# Designing a minibinder against a polymerase beta nucleotidyltransferase domain-containing protein

Target, polymerase beta nucleotidyltransferase domain-containing protein: MIEEVVEELKLYPWIIAVYLFGSQATGKAKPYSDYDICVITEPKITKAQRREILSFSSRKIDISIFWDLPIYIRFRVLSEGKPLFVRDEKKLHRIKARAFKEYWDFKPLLERHLKRVLSNV

Starting minibinder: NDFAKVIEKAEKIRALIAELMKKSEEAREFAKRAMDRVLKLIEDPSLSEKEIFKEFEDLFKKVEKELKKSQ

The two are predicted to dock like this:
Amino acid sequence: MIEEVVEELKLYPWIIAVYLFGSQATGKAKPYSDYDICVITEPKITKAQRREILSFSSRKIDISIFWDLPIYIRFRVLSEGKPLFVRDEKKLHRIKARAFKEYWDFKPLLERHLKRVLSNV
Amino acid sequence: NDFAKVIEKAEKIRALIAELMKKSEEAREFAKRAMDRVLKLIEDPSLSEKEIFKEFEDLFKKVEKELKKSQ
């Protein structure tokens, strides 16, 4: 099922990597849990290319495009997810470095905000 | 995975850096250099994730030592 989707995704040269994430990747899946698949593309893709990737979604398979995800989710895909396919290790390395830098800058701001909210009971 | 280990170590370094930022101006300057080192290492295309982790281990020890001097 997901193997067939990954094999089809491999045919697209502008796809850099495909990750499994969410409960299926962390071993916390319940019966009938969906598979969360994140497709890491080149940073700029056309609307047609985007639509084509998202068309692989089904009842049991949720397809997400990495660049559409919030910073926290991008980071969790890379740190907690499992790579199902990697086309270009060097490009993936640069994407990981970018995600780290964004997370590194974002996390202190989020923590400061949460402290203010929780402190103002 | 190796990326997760790199991230975990980086967060430990950041925690120590946060403590240094509360100290003397000398300690704050050290902390700023340590933060810059983290980013330079993660961006270096010649380093594998295992090599970055090792560099982060070495950096963590240096930051730890500096924090003890400031106590």
């Amino acid at each position: 099922m997901i193997e067939e989707v990954v094999e089809e995704l491999k045919l697209y040269p502008w796809i850099i990597a495909v990750y499994l994430f969410g409960s299926q990747a962390t071993g916390k899946a319940k019966p009938y849990s969906d598979y969360d698949i994140c497709v890491i593309t080149e940073p700029k893709i056309t609307k047609a290319q985007r639509r084509e990737i998202l068309s692989f979604s089904s009842r049991k398979i949720d397809i997400s495009i990495f660049w559409d995800l919030p910073i926290y989710i991008r980071f969790r895909v890379l740190s907690e997810g499992k790579p199902l396919f990697v086309r270009d290790e060097k490009k993936l390395h640069r994407i990981k470095a970018r995600a780290f830098k964004e997370y590194w800058d974002f996390k202190p701001l989020l923590e400061r905000h949460l402290k203010r909210v929780l402190s103002n009971v | 995975n190796d990326f997760a280990k790199v991230i975990e170590k980086a967060e430990k370094i950041r925690a120590l850096i946060a403590e240094l930022m509360k100290k003397s101006e000398e300690a704050r300057e050290f902390a700023k250099r340590a933060m810059d080192r983290v980013l330079k290492l993660i961006e270096d295309p010649s380093l594998s994730e295992k090599e970055i982790f090792k560099e982060f281990e070495d950096l963590f020890k240096k930051v730890e030592k500096e924090l003890k001097k400031s106590q």

All structures here, and every gain, loss or tie, are computed estimates rather than measurements.

## Helix 1 and the target's aromatic residues

Problem: Round 1 makes R14→L in binder helix 1. R14 lies against target W104 and P108 and hydrogen-bonds to the W104 backbone. How does leucine compare?

Solution: Computed binding goes down sharply, and no reliable binding mode emerges. Leucine is shorter and has no side-chain hydrogen-bond donor, so it may not engage this surface. The starting design remains the current lead.

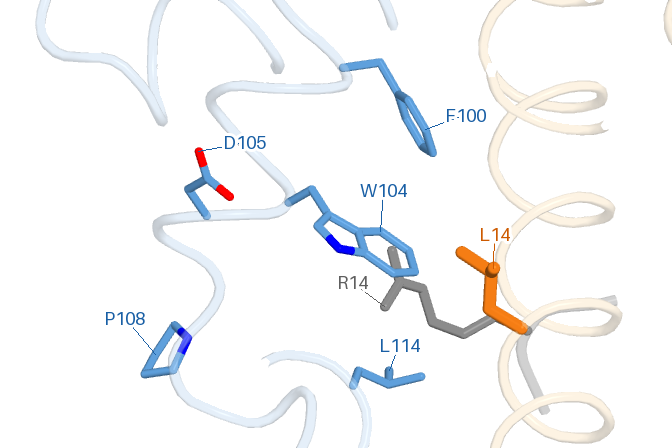
Binder R14→L near target W104 and P108, with the old side chain gray, the new one orange and target residues blue. The close-ups each come from a single predicted structure, whose polar contacts are dashed; the text follows the consensus of the predictions, so the two can differ.

Problem: Round 2 pairs I7→V with R14→F. In helix 1, binder I7 rests on target F75 and F100, while R14 meets W104 and P108. What follows?

Solution: The calculation strongly disfavors the pair and cannot place the binder with confidence. Both substitutions alter contact with target aromatics, and this round cannot separate their effects.

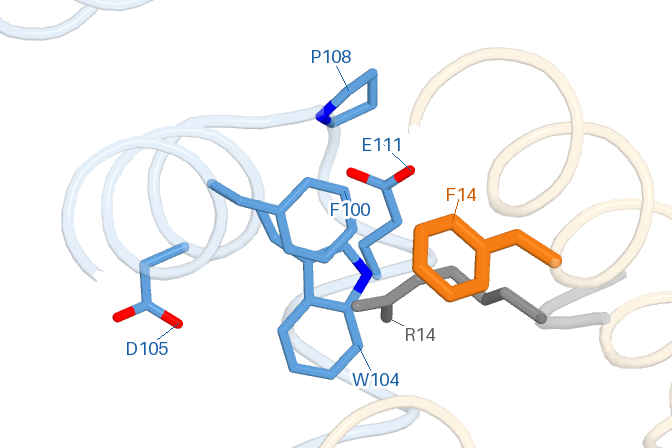
Binder R14→F beside target W104 and P108.

Problem: Round 3 tries F3→K in helix 1, where the binder's ring nestles against target L78, S79 and K96. Can lysine take its place?

Solution: Computed binding falls steeply, leaving the pose uncertain. Lysine probably fails to replace the ring's nonpolar packing, and it brings a positive charge near target K96.

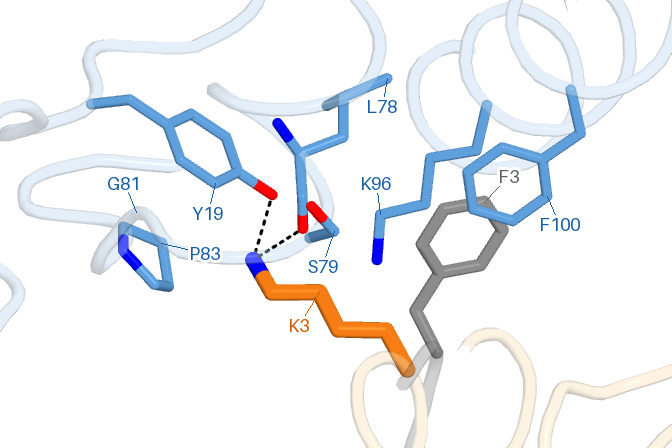
Binder F3→K among target L78, S79 and K96.

Problem: Round 4 combines E11→Q and L47→T. Binder E11, in helix 1, hydrogen-bonds to target Y103 and forms a salt bridge with K107; loop residue L47 grazes target H93. What happens?

Solution: This variant is heavily disfavored by the calculation, with no dependable pose. Neutral glutamine cannot form the salt bridge, a plausible cause, though L47→T may contribute.

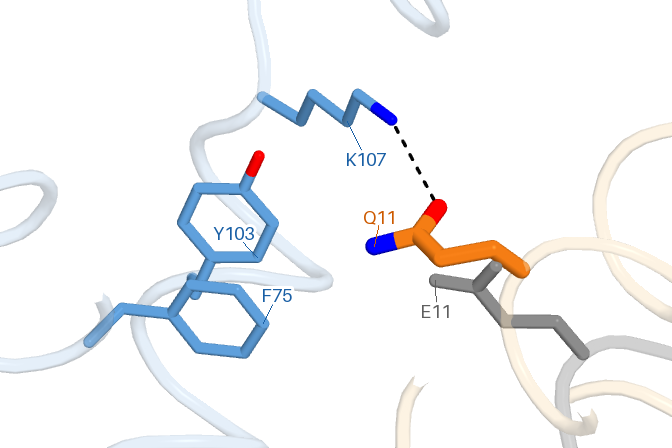
Binder E11→Q near target Y103 and K107.

Problem: Round 5 makes R14→F alone, replacing the binder arginine that contacts target W104 and P108. How does the ring fare?

Solution: Computed binding again goes far down, and the binder's placement is unresolved. This substitution is therefore enough to account for round 2. Phenylalanine may offer too little reach or surface to repay the lost hydrogen bond.

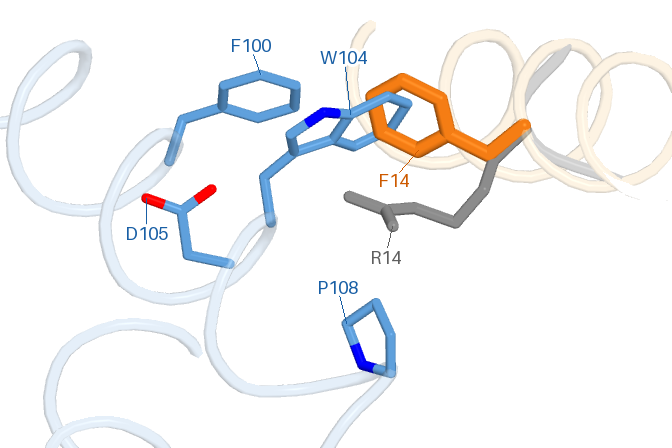
Binder R14→F near target W104 and P108, with the variant overlaid on the earlier design's pose.

## Helices 1 and 2 around target F100

Problem: Round 6 makes F3→I and I42→M. Binder F3 contacts target L78, S79 and K96, and I42, in helix 2, contacts A97 and F100. Are these nonpolar residues interchangeable?

Solution: Computed binding goes down, though less drastically. I3 reaches only target S79, and M42 only F100. Binder N1 loses its hydrogen bond to the target S79 backbone, and E43 its salt bridge with target K101. New contacts from binder M35 to target W104 and L39 to K101 apparently do not compensate. Shape seems to matter, but either substitution could be responsible.

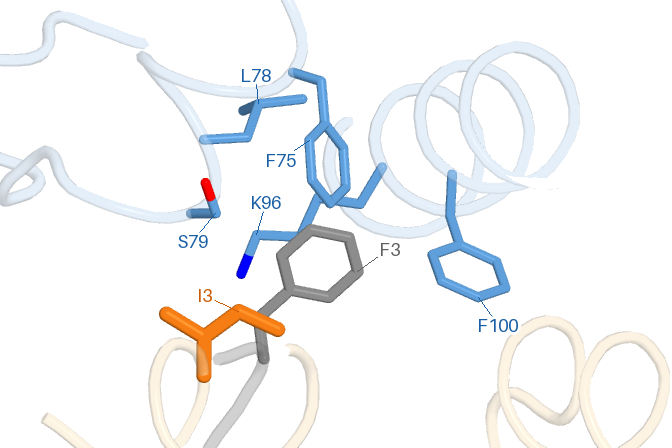
Binder F3→I beside target L78, S79 and K96.

Problem: Round 7 brings A10→N and I52→V. Binder A10, in helix 1, sits against target F100 and W104; I52, in helix 3, only brushes H93. What is the effect?

Solution: The calculation strongly disfavors the combination and finds no convincing pose. A larger, polar asparagine probably fits poorly against the aromatic rings, although its effect is not isolated.

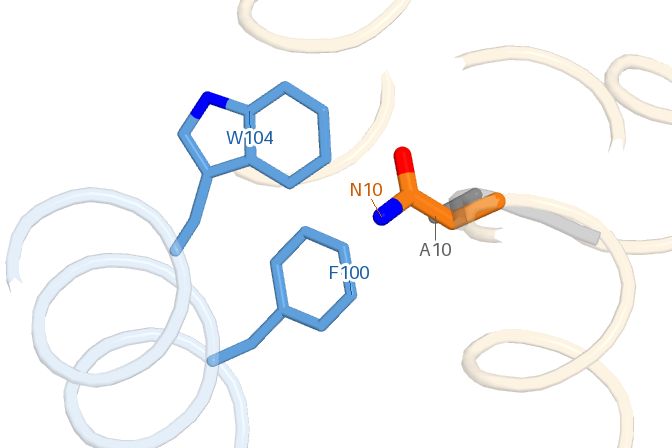
Binder A10→N against target F100 and W104.

Problem: Round 8 tests R14→W, at the binder position that touches target W104 and P108 and bonds to the W104 backbone. What does tryptophan do?

Solution: Computed binding goes up, and this becomes the current lead. W14 gives up the hydrogen bond but spreads over target W104, K107 and P108. Binder M35 gains a backbone hydrogen bond to W104 and packs against P108. Binder N1 shifts its bond from target S79 to G81, while E43 loses target K101. The broad indole likely covers this surface better than leucine or phenylalanine can.

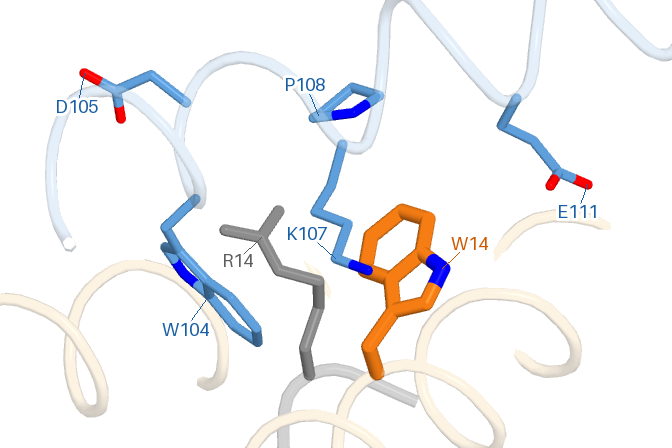
Binder R14→W alongside target W104, K107 and P108.

Problem: Round 9 makes P45→N in the binder loop after helix 2, where proline skims target H93. Does it matter?

Solution: Computed binding is about level, so the current lead stands. N45 only brushes target H93 and R94, perhaps too lightly to count, and a new backbone hydrogen bond from binder I42 to H93 brings no evident benefit.

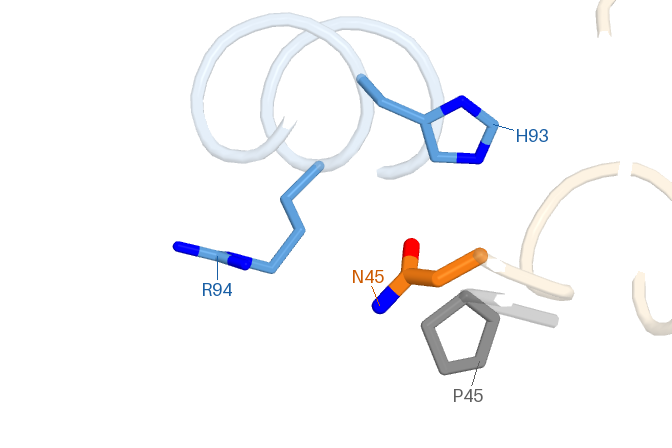
Binder P45→N near target H93 and R94.

Problem: Round 10 tries W14→E. Binder W14 covers target W104, K107 and P108. How does an acid perform here?

Solution: Computed binding drops a long way. E14 keeps contact with W104 and forms a salt bridge with K107, but loses P108. Binder M35 also loses its hydrogen bond to W104 and its packing on P108. A charge pair seems a poor trade for broad coverage.

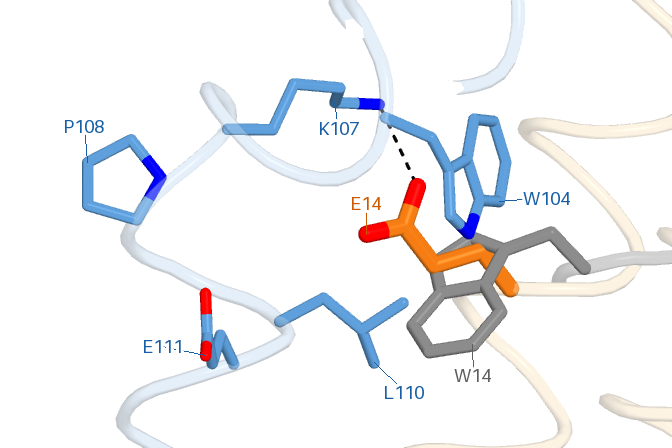
Binder W14→E near target W104, K107 and P108.

Problem: Round 11 makes A10→V, where the binder's alanine rests on target F100 in the current lead. What does a larger nonpolar group do?

Solution: It is strongly disfavored by the calculation, with no trustworthy pose. Together with round 7, this suggests that position 10 has room for little more than a methyl group.

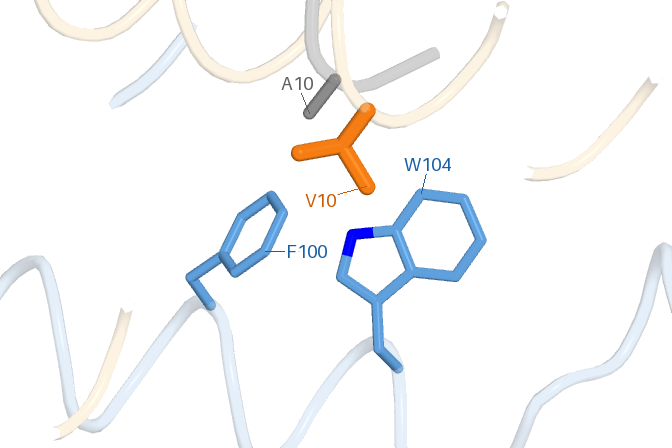
Binder A10→V beside target F100 and W104.

## The loop after helix 2 and the helix faces

Problem: Round 12 joins I42→V with P45→E. Binder I42 lies on target A97 and F100, and P45 grazes H93. How does the pair fare?

Solution: The calculation favors it, and both substitutions enter the current lead. V42 retains A97 and F100 and adds a backbone hydrogen bond to target H93, while E45 packs against target R94 and forms a salt bridge with it. Binder N1 regains target S79, though L39 loses W104. Charge pairing and a compact valine may both help; neither is tested alone.

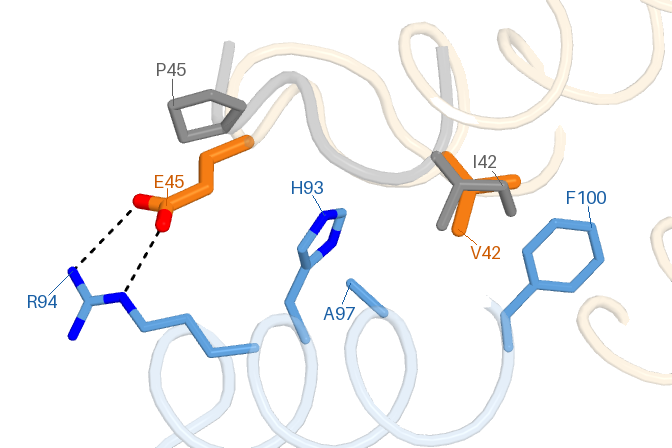
Binder I42→V and P45→E with target H93, R94, A97 and F100.

Problem: Round 13 makes E11→P. Binder E11 packs against and hydrogen-bonds to target Y103, and pairs with K107. What results?

Solution: Computed binding goes down greatly, and no firm pose is found. Proline removes the carboxylate, as glutamine did, and probably also distorts helix 1.

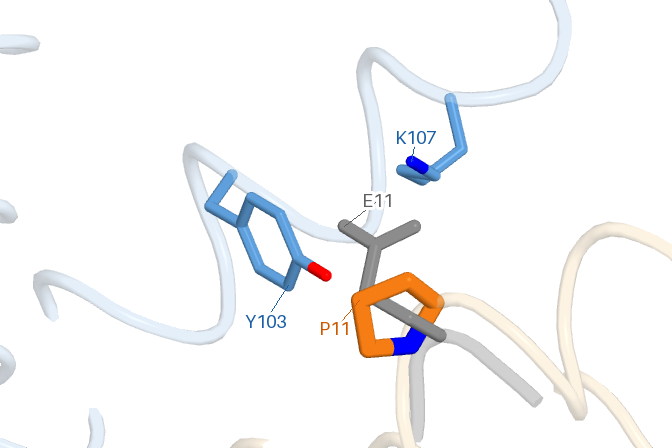
Binder E11→P near target Y103 and K107, with the variant overlaid on the earlier design's pose.

Problem: Round 14 tries V38→I in helix 2, where the binder's valine meets target F100 and W104. What does one more carbon do?

Solution: The calculation strongly disfavors it. I38 touches the same rings, but binder M35 loses its backbone hydrogen bond to target W104 and its packing on W104 and P108. The added bulk may wedge that part of helix 2 away.

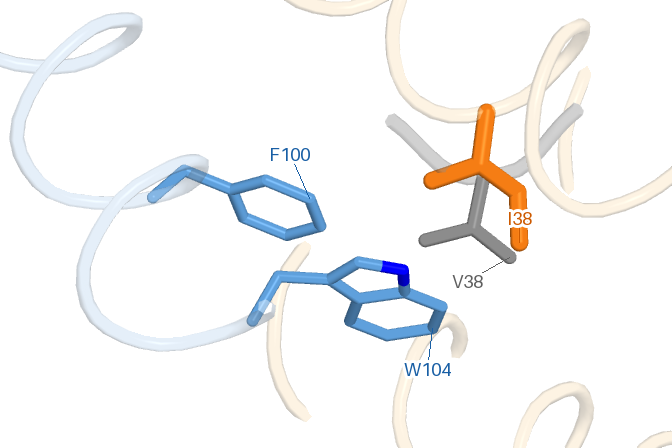
Binder V38→I against target F100 and W104.

Problem: Round 15 makes K22→F and L39→F. Binder K22, in helix 1, lies near the like-charged target K115; L39, in helix 2, contacts target F100 and K101. What is the outcome?

Solution: Computed binding falls sharply, and the pose becomes uncertain. A ring at position 39 may crowd the interface, outweighing any relief of repulsion, but the two effects cannot be separated.

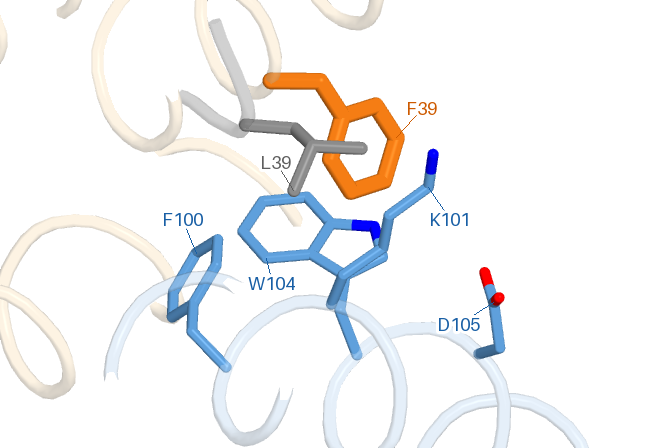
Binder L39→F near target F100, K101 and W104.

## Along helix 1

Problem: Round 16 pairs A4→G with I7→V. Binder A4 lightly touches target S79, and I7 now contacts F75, F100 and Y103. What comes of trimming both?

Solution: Computed binding goes up, and the current lead takes both substitutions. G4 still brushes S79, V7 keeps F75 and F100 but not Y103, and binder F3 gains target F100. Smaller neighbors may let F3 settle more closely, though neither substitution earns the credit alone.

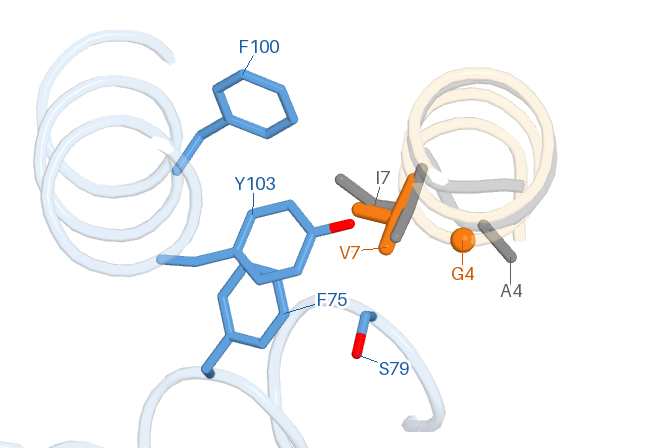
Binder A4→G and I7→V near target F75, S79, F100 and Y103.

Problem: Round 17 combines W14→Y and F56→L. Binder W14 now spans target W104, K107, P108 and E111; F56, in helix 3, has no lasting target contact. How does this compare?

Solution: Computed binding is essentially unchanged, and neither substitution is kept. Y14 contacts only W104 and K107, binder E11 loses its salt bridge to K107, and V42 loses target A97. These losses leave the tie unexplained.

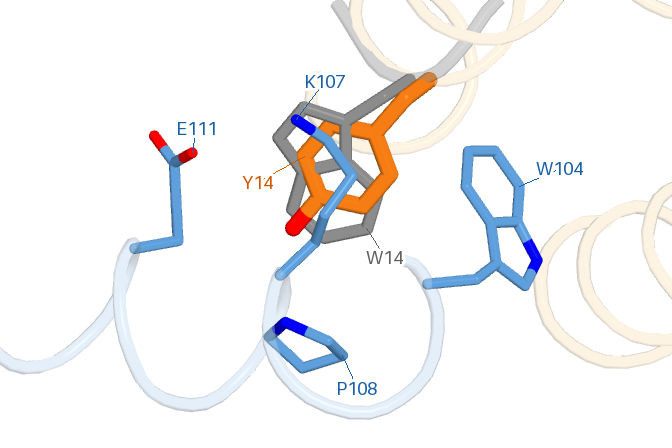
Binder W14→Y beside target W104, K107, P108 and E111.

Problem: Round 18 makes W14→Y alone, replacing the same indole over target W104, K107, P108 and E111. What happens with binder F56 retained?

Solution: The calculation disfavors it. The binder adopts a different pose, with Y14 on target F100 and W104. The smaller ring may anchor it less dependably; the contacts do not show why adding F56→L offsets this.

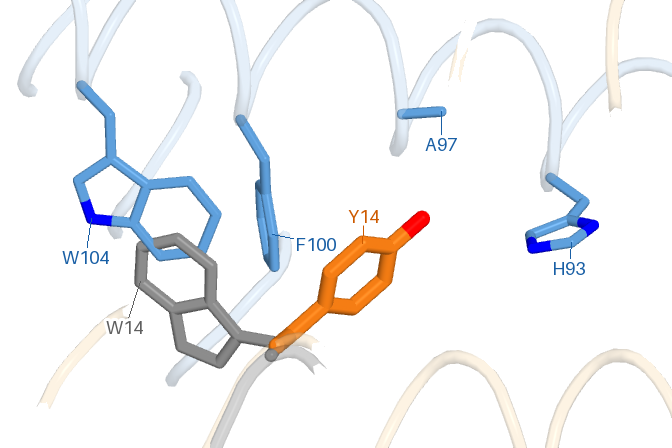
Binder W14→Y near target F100 and W104, with the old binder overlaid on the new pose.

Problem: Round 19 tests L20→M in helix 1, at a binder position without steady target contact. What is the effect?

Solution: Computed binding holds about steady, and the current lead is retained. M20 likewise stays off the interface, which probably explains the tie, although binder D44 gains a backbone hydrogen bond to target H93.

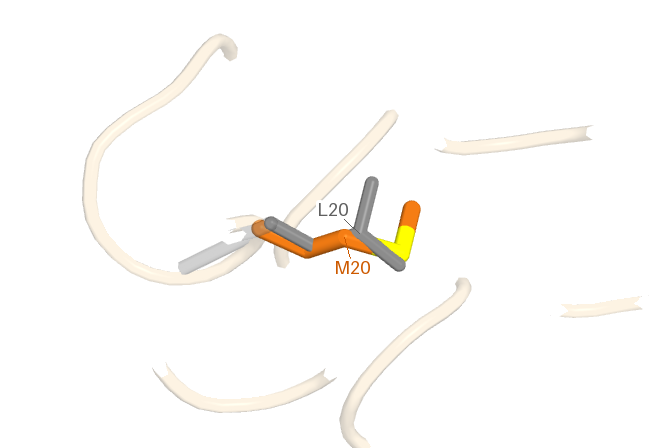
Binder L20→M, with no target residue close enough to be drawn.

## The interface as a whole

The best design comes from round 16 and carries A4→G, I7→V, R14→W, I42→V and P45→E. Its computed binding is far above that of the start, and its interface is confidently predicted.

Final minibinder: NDFGKVVEKAEKIWALIAELMKKSEEAREFAKRAMDRVLKLVEDESLSEKEIFKEFEDLFKKVEKELKKSQ

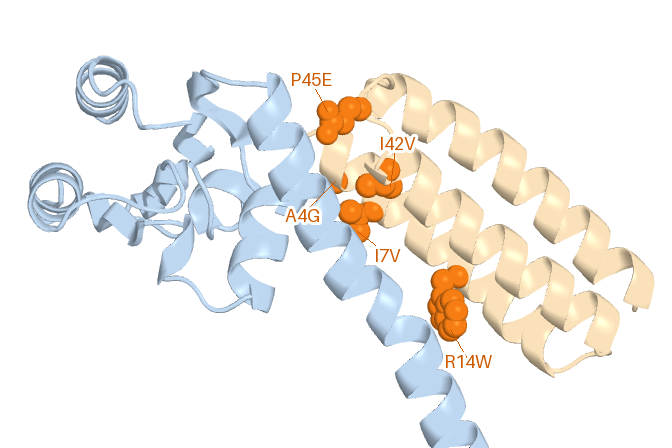
The final complex, with the target pale blue, the binder pale orange and side chains that differ from the start as orange spheres.

The predictions favor a close nonpolar fit around target F100 and W104, using a small alanine at binder position 10 and valines at 7, 38 and 42. Large aromatics flank this center: binder F3 against target F75, L78, S79, K96 and F100, and W14 across W104, K107, P108 and E111. Binder M35 adds packing on target W104 and P108.

Around the rim, the favored design meets target positive charges with acids: binder E11 with K107, E45 with R94 and E49 with K96. Hydrogen bonds link binder E11 to target Y103, and binder N1 to the target backbone at L78, S79 and G81.

The predictions argue against extra bulk at binder positions 10 and 38, and possibly 39, against lysine at 3, and against giving up the acid at 11. At position 14, they disfavor leucine, phenylalanine and glutamate, and tyrosine is a less dependable choice than tryptophan.